Scientist: What chemical problem does this site on the Bacillota dUTP diphosphatase pose?

Colleague: It mixes hydrophobic side chains, small helical residues and loops bearing both charges. A binder has to cover the greasy parts while accommodating the polar groups between them. All structures and binding outcomes here come from computation, not experiment.

Scientist: The target sequence is MKLYFAKVKVDAIIPSKRDEDAGYDLYPCFEEGFMQIEPMHTKLVPLGIASAFDSNYVMLLKERGSTGSIGLAQRAGVIDSGYRGEYLAPITNLNEKPLRIVKKDVLSQMEEEEKKQFVLYPYEKAIAQGILLEIPKVEKEEIPYEQLKQIASLRREGRLGSSGK

The starting minibinder, 84 residues long, is GGDDFNEEDDEGLTPEQKYAKLKAFLIRLMKILVRLKQLLAETQAALAADPGNKFLQIEVAMLKDHIKKNILRMQKTMRKMAAQ

Computed backbone of the complex, before any changes:
């Protein structure tokens, strides 16, 4: 079985990962010199790629290790196997200042006083990761709650004790 | 990583200056934690109104993970402050 990636935009970076990594690195892909996110606002950051994979799987977008330290909150992103559109990463700015995902050449032209007005994130750095997860095939059945409680478990619903015989 | 805290430029910094930088970073992490808790509370309220919504279920789990990682970063920062 294969995971396919395609560029929706010519400048997109194809996601990659090392064998030991859980997720594929996902990169911003937009034309502007920067993308600005206001405090406590969420923007859909374009990633410039699309995918195809078996219907037994789902691609889940998750934060990268240390992006949280700069106040980038990756919001929930679920990519279904049949989705052929561009990946968009929903990102919330948790800082009091505007956050800019900024291209290297634009960043190098900014004055130091200007830089202090923003929280800056490099455009060239991956902003999220995609984890491909298998979806189990199950037969769903509704049962009465009292019957459900009789199924053996190491966990109980609140203060109820173990099931009776 | 320490993305917003840069350790490679400690040359010429006094212990007091290093402590001040770590304190500023800790305060920033505390503010982020408050905002993460606000987002979690809003999302939990939305999920309570729509309990079968899988998107909201995933969102709650991700926000809880964000909070956990933020607390770990705060703990690491406090240990570095104590070492000054």
């Amino acid at each position: 079985m294969k995971l396919y990636f395609a560029k929706v935009k010519v400048d997109a970076i194809i996601p990659s990962k090392r064998d030991e990594d859980a997720g594929y690195d996902l990169y911003p892909c937009f034309e502007e010199g920067f993308m600005q996110i206001e405090p406590m606002h969420t923007k859909l950051v374009p990633l410039g790629i699309a995918s195809a994979f078996d219907s037994n799987y789902v691609m889940l977008l998750k934060e990268r290790g240390s992006t949280g330290s700069i106040g980038l909150a990756q919001r929930a992103g679920v990519i279904d196997s049949g989705y052929r559109g561009e990946y968009l990463a929903p990102i919330t700015n948790l800082n009091e200042k505007p956050l800019r995902i900024v291209k290297k050449d634009v960043l190098s032209q900014m004055e130091e006083e200007e830089k202090k007005q923003f929280v800056l994130y490099p455009y060239e750095k991956a902003i999220a990761q995609g984890i491909l997860l298998e979806i189990p095939k199950v037969e769903k059945e509704e049962i009465p709650y009292e019957q459900l409680k009789q199924i053996a478990s190491l966990r109980r619903e609140g203060r109820l004790g173990s099931s009776g015989k | 990583g320490g993305d917003d805290f840069n350790e490679e430029d400690d040359e010429g910094l006094t212990p007091e200056q290093k402590y001040a930088k770590l304190k500023a970073f800790l305060i920033r992490l505390m503010k982020i934690l408050v905002r993460l808790k606000q987002l979690l509370a809003e999302t939990q309220a939305a999920l309570a109104a729509d309990p079968g919504n899988k998107f909201l279920q995933i969102e709650v789990a991700m926000l809880k993970d964000h909070i956990k990682k933020n607390i770990l970063r705060m703990q690491k920062t406090m240990r570095k402050m104590a070492a000054q």

Calling the best design so far the parent, would a variant with M62->E in the binder's second helix beat it?

Colleague: Probably not; it is predicted to fall short. Neither it nor the start has a dependable docked arrangement, so contacts cannot explain the loss.

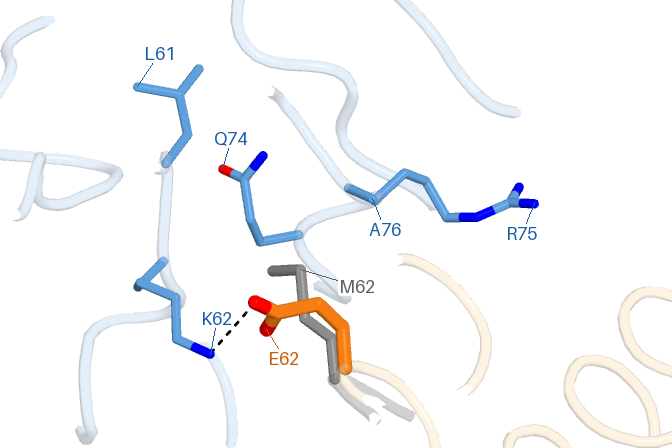
Binder mutation M62->E near target Q74, R75 and A76, with the old side chain gray, the new one orange and target residues blue. Throughout, dashed lines are the polar contacts of just the one model drawn; the text counts only contacts that most of the models share.

Scientist: What is the impact of R28->V, in the first helix?

Colleague: Predicted binding decreases. A long cation becomes a short hydrophobe, but the placement stays uncertain and the cause is unclear.

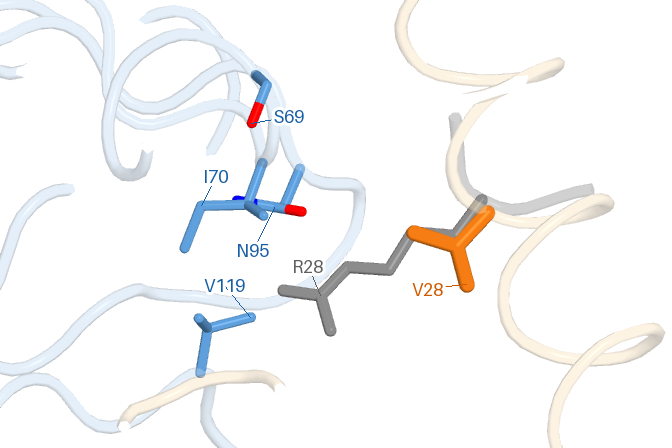
R28->V near target S69, I70 and N95.

Scientist: How would binding shift with L36->A, also in the first helix?

Colleague: It would probably strengthen, so this becomes the parent. The binder now settles into a credible position, with A36 grazing target L94. Since alanine touches so little, I infer that removing bulk lets the helix approach.

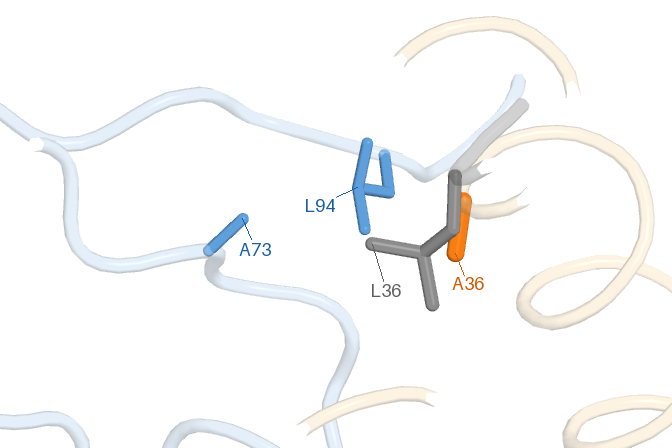
L36->A near target A73 and L94.

Scientist: Does F55->V + E59->D, in the second helix, leave affinity intact?

Colleague: No, predicted affinity rises greatly, and both mutations carry forward. F55 rested against target A76, which valine only brushes. D59 keeps the glutamate's salt bridge to target R75 and trades packing on A76 for a hydrogen bond to its backbone. Binder R35 also gains a hydrogen bond to the backbone of target L94. Shorter side chains may allow closer seating, though neither mutation can claim the gain alone.

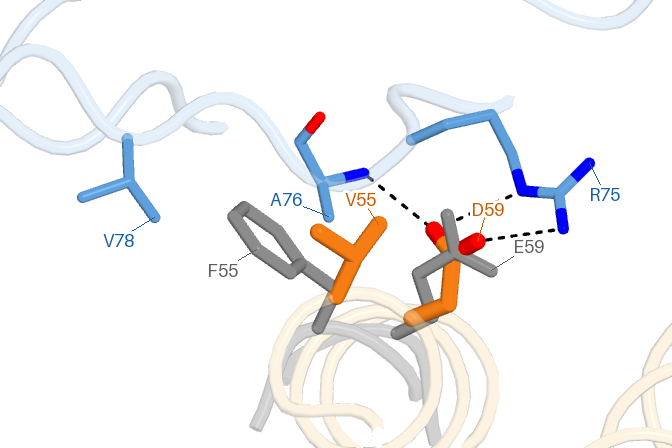
F55->V + E59->D near target R75, A76 and V78.

Scientist: Would L29->F + A36->Y beat this parent?

Colleague: Probably not; it is expected to fall far short. Binder L29 and A36 lightly touched target S69 and L94, respectively, and with two rings there the binder has no reliable placement. Crowding at 36 would fit the earlier alanine result, but F29 may contribute.

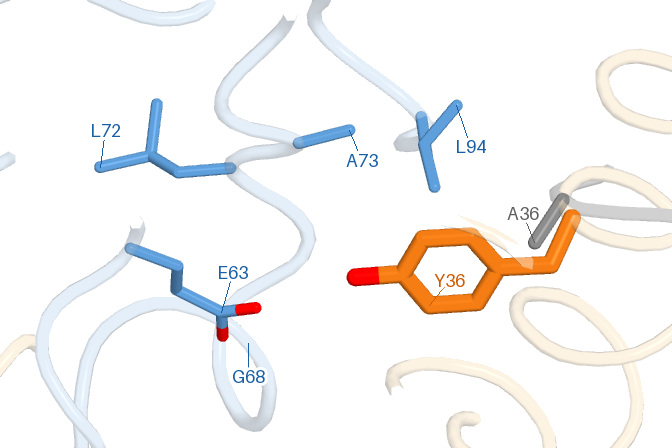
A36->Y near target G68, A73 and L94.

Scientist: What does L63->I do to binding strength?

Colleague: It is essentially unaffected in the prediction, so the parent stays. Binder L63 skimmed target A73 and R75, and isoleucine skims only R75. Binder L39 and D59 gain packing on target L94 and A76, while R35 loses its backbone hydrogen bond. This marginal position seems to tolerate either isomer.

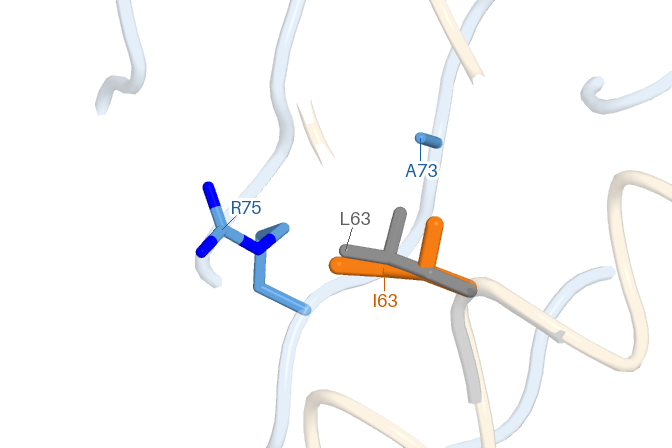
L63->I near target A73 and R75.

Scientist: How would binding shift with I58->G?

Colleague: It would likely weaken sharply. Binder I58 lies against target A76, which glycine hardly reaches, and binder L39 loses its packing on target R75. Glycine removes hydrophobic surface and tends to loosen helices, and either effect could matter.

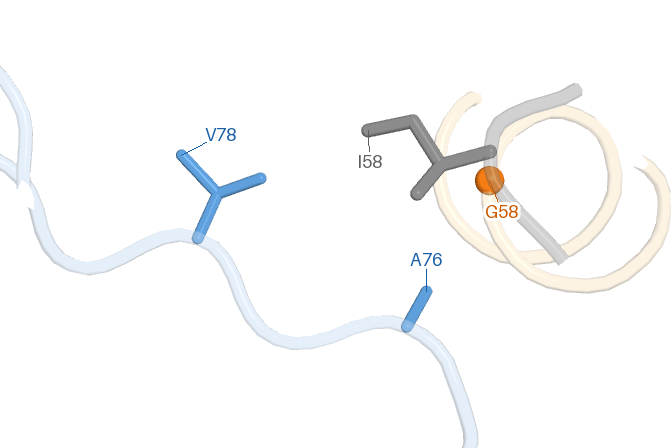
I58->G near target A76 and V78.

Scientist: Does Q38->K + H66->F leave affinity intact?

Colleague: Yes, predicted affinity is about the same, and the parent is kept. Binder Q38 leaned on target M40, whereas lysine finds no lasting partner. At binder 66, phenylalanine gives up histidine's hydrogen bond to target E63, keeps G68 and L94, and adds A73. Binder L29 and D59 gain packing, but binder D65 comes near the like-charged E63. Gains and losses may cancel.

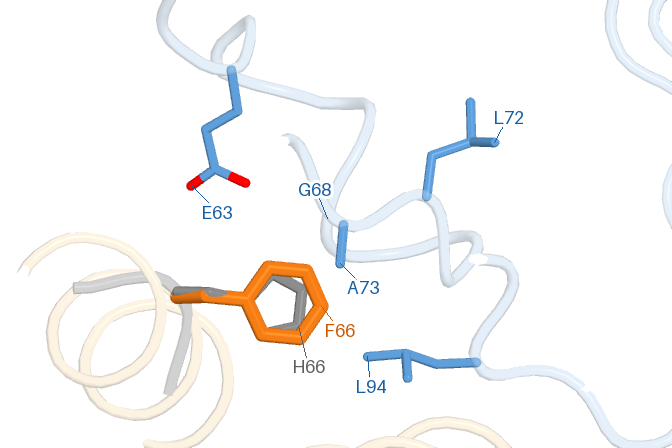
H66->F near target E63, G68, A73 and L94.

Scientist: Would A36->N + L39->R outdo the parent?

Colleague: Probably not; predicted binding is far weaker, with no trustworthy docking. Binder L39 lay against target R75 and T92, so arginine would put one positive charge beside another. Asparagine also adds polar bulk by target L94. Either could be responsible.

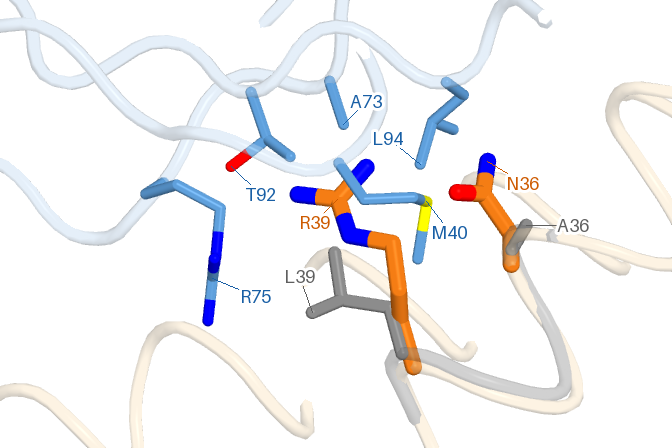
A36->N + L39->R laid onto the parent's pose, near target R75, T92 and L94.

Scientist: What is the impact of R73->K, in the binder's second helix?

Colleague: Predicted binding decreases. Arginine covered target G68 and S69. Lysine keeps S69 and hydrogen-bonds to the backbone of G65, but lets go of G68. The charge is unchanged, so arginine's broad, flat tip may suit these small residues better.

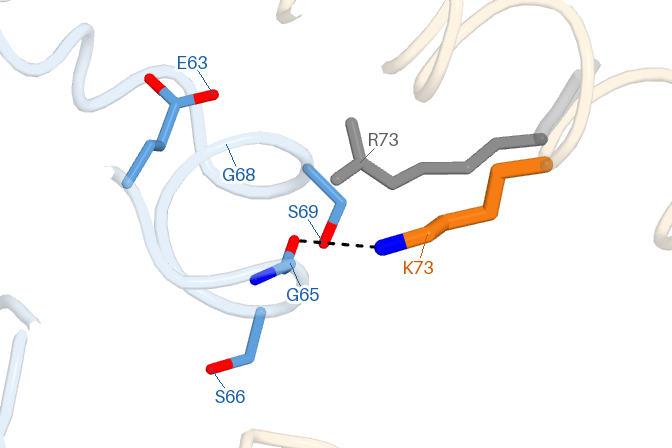
R73->K near target G65, G68 and S69.

Scientist: How would binding shift with T43->F + R73->T?

Colleague: It would likely weaken a great deal. Binder F43 presses on target R75, which threonine only grazed, while binder L39 and D59 lose their packing there. T73 leaves target G68 and scarcely reaches S69. A new salt bridge from binder D65 to target K62 does not compensate. The ring may displace its neighbours, but the shorter residue at 73 is equally suspect.

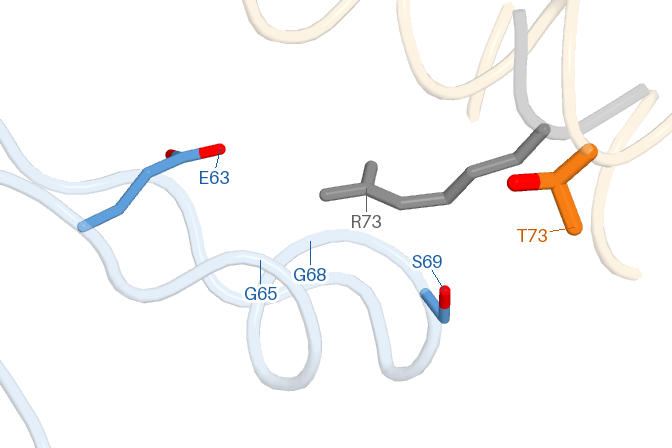
R73->T near target G65, G68 and S69.

Scientist: Does F25->V + I32->S leave affinity intact?

Colleague: No, predicted affinity drops steeply, and the docking becomes uncertain. In the binder's first helix, F25 covered target S69, and I32 nestled against I70, G71 and L94. Shrinking both presumably strips away too much hydrophobic contact, though their shares cannot be separated.

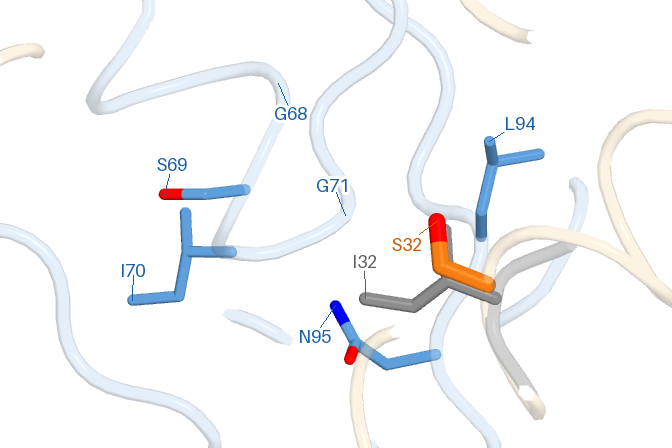
I32->S laid onto the parent's pose, near target I70, G71 and L94.

Scientist: Would M62->V beat the parent?

Colleague: Probably not; it should fall well short. Binder M62 stretches across target Q74 and R75, whereas valine reaches only R75, although binder D59 gains contact with A76. Glutamate also fared worse here, which suggests a need for both length and nonpolar character.

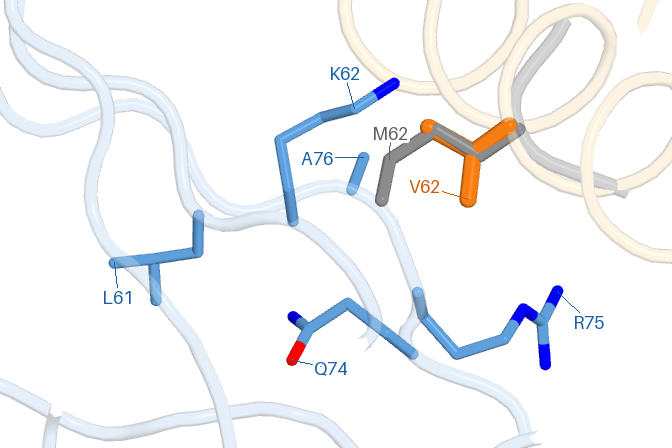
M62->V near target Q74, R75 and A76.

Scientist: What does K31->T + I58->F do?

Colleague: Predicted binding decreases greatly. Binder T31 sits more firmly against target E96 than lysine did, but lacks the complementary charge. Binder F58 keeps target A76 and adds L60, yet D59 loses its packing on R75 and R35 loses its backbone hydrogen bond. The ring may wedge the binder out of position, although T31 could share the blame.

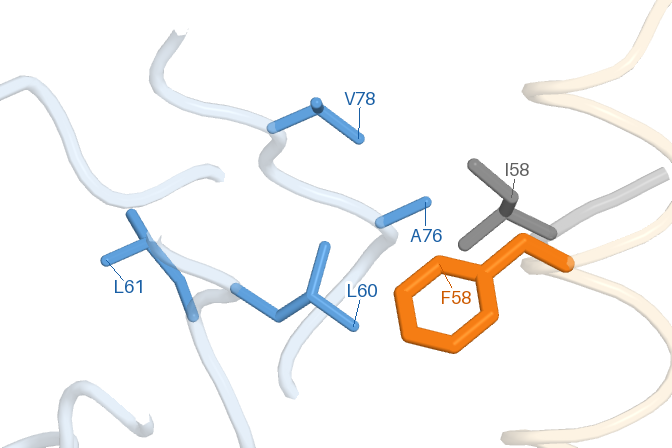
I58->F near target L60 and A76.

Scientist: How would binding shift with R35->E?

Colleague: It would likely weaken severely, leaving no dependable placement. Binder R35 lies along target M40, L94, N95 and E96, forming a salt bridge with E96 as well as its bond to the L94 backbone. Glutamate can supply neither bond and probably repels E96.

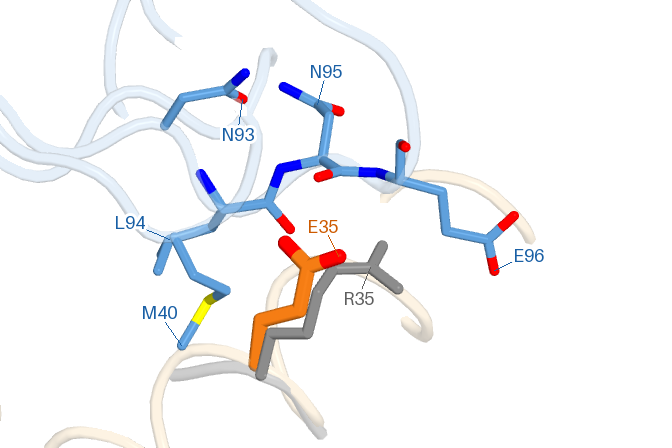
R35->E laid onto the parent's pose, near target M40, L94, N95 and E96.

Scientist: Does I32->V + D59->E leave affinity intact?

Colleague: No, predicted affinity falls heavily. Binder V32 keeps target G71 and L94 but loses I70. Binder E59 retains the R75 salt bridge and packs on A76 without bonding to its backbone, and R35's backbone bond goes too. Each mutation shifts length by just one carbon, so the fit seems exacting at one position or both.

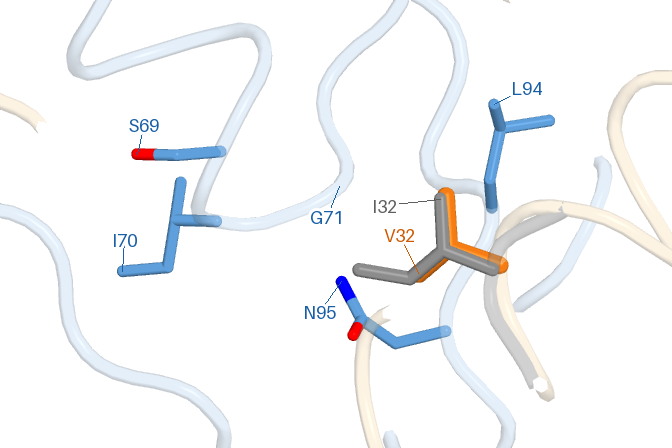
I32->V near target I70, G71 and L94.

Scientist: Would D59->N beat the parent?

Colleague: Probably not; it is predicted to be much worse, with no reliable docked arrangement. Asparagine is close to aspartate in shape but cannot form the salt bridge with target R75. That points to the negative charge itself as crucial.

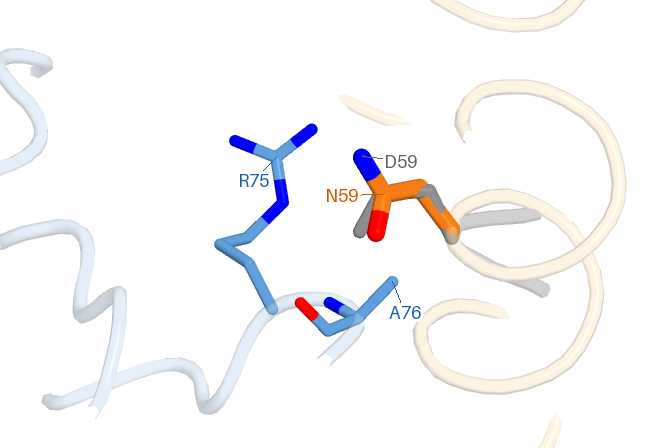
D59->N laid onto the parent's pose, near target R75 and A76.

Scientist: What is the impact of T43->D?

Colleague: Predicted binding increases, and this becomes the parent. Binder T43 only brushed target R75, whereas aspartate forms a salt bridge with it. Arginine can engage more than one carboxylate, so D43 on the first helix plausibly reinforces D59 on the second.

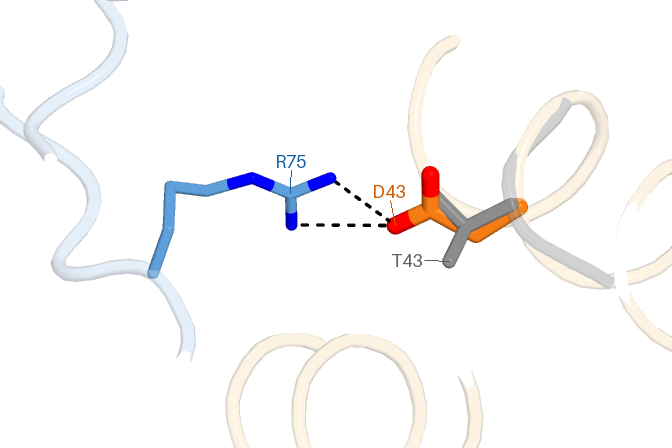
T43->D near target R75.

Scientist: Which design is best overall?

Colleague: That one, carrying L36->A + T43->D + F55->V + E59->D. It has a confidently modelled interface and far stronger predicted binding than the start.

Its sequence is GGDDFNEEDDEGLTPEQKYAKLKAFLIRLMKILVRAKQLLAEDQAALAADPGNKVLQIDVAMLKDHIKKNILRMQKTMRKMAAQ

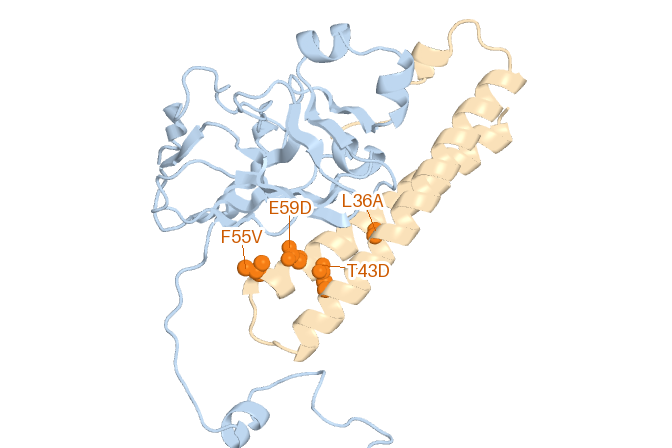
The final complex, with the target pale blue, the binder pale orange and side chains that differ from the start as orange spheres.

Scientist: So what does this target want from a binder?

Colleague: The predictions favor matched charges at two places: binder D59 and D43 around target R75, and binder R35 against target E96, which K31 also pairs with in the final model.

They also favor well-sized hydrophobic side chains, with binder I58 on target A76 and the long M62 across Q74 and R75. Binder I32 against target I70, G71 and L94, L39 on R75 and T92, and F25 on S69 look worth keeping, though they were changed only in pairs. Arginine is preferred at binder 73, by the target's short helix, and a small residue at 36. Binder 63 seems more forgiving, as may be 38 and 66.

The predictions argue against reversing the charge at binder 35, neutralizing 59, or cutting back 58 or 62. With less certainty, they also discourage bulk at 36, a cation at 39, and aromatic rings at 43 or 58.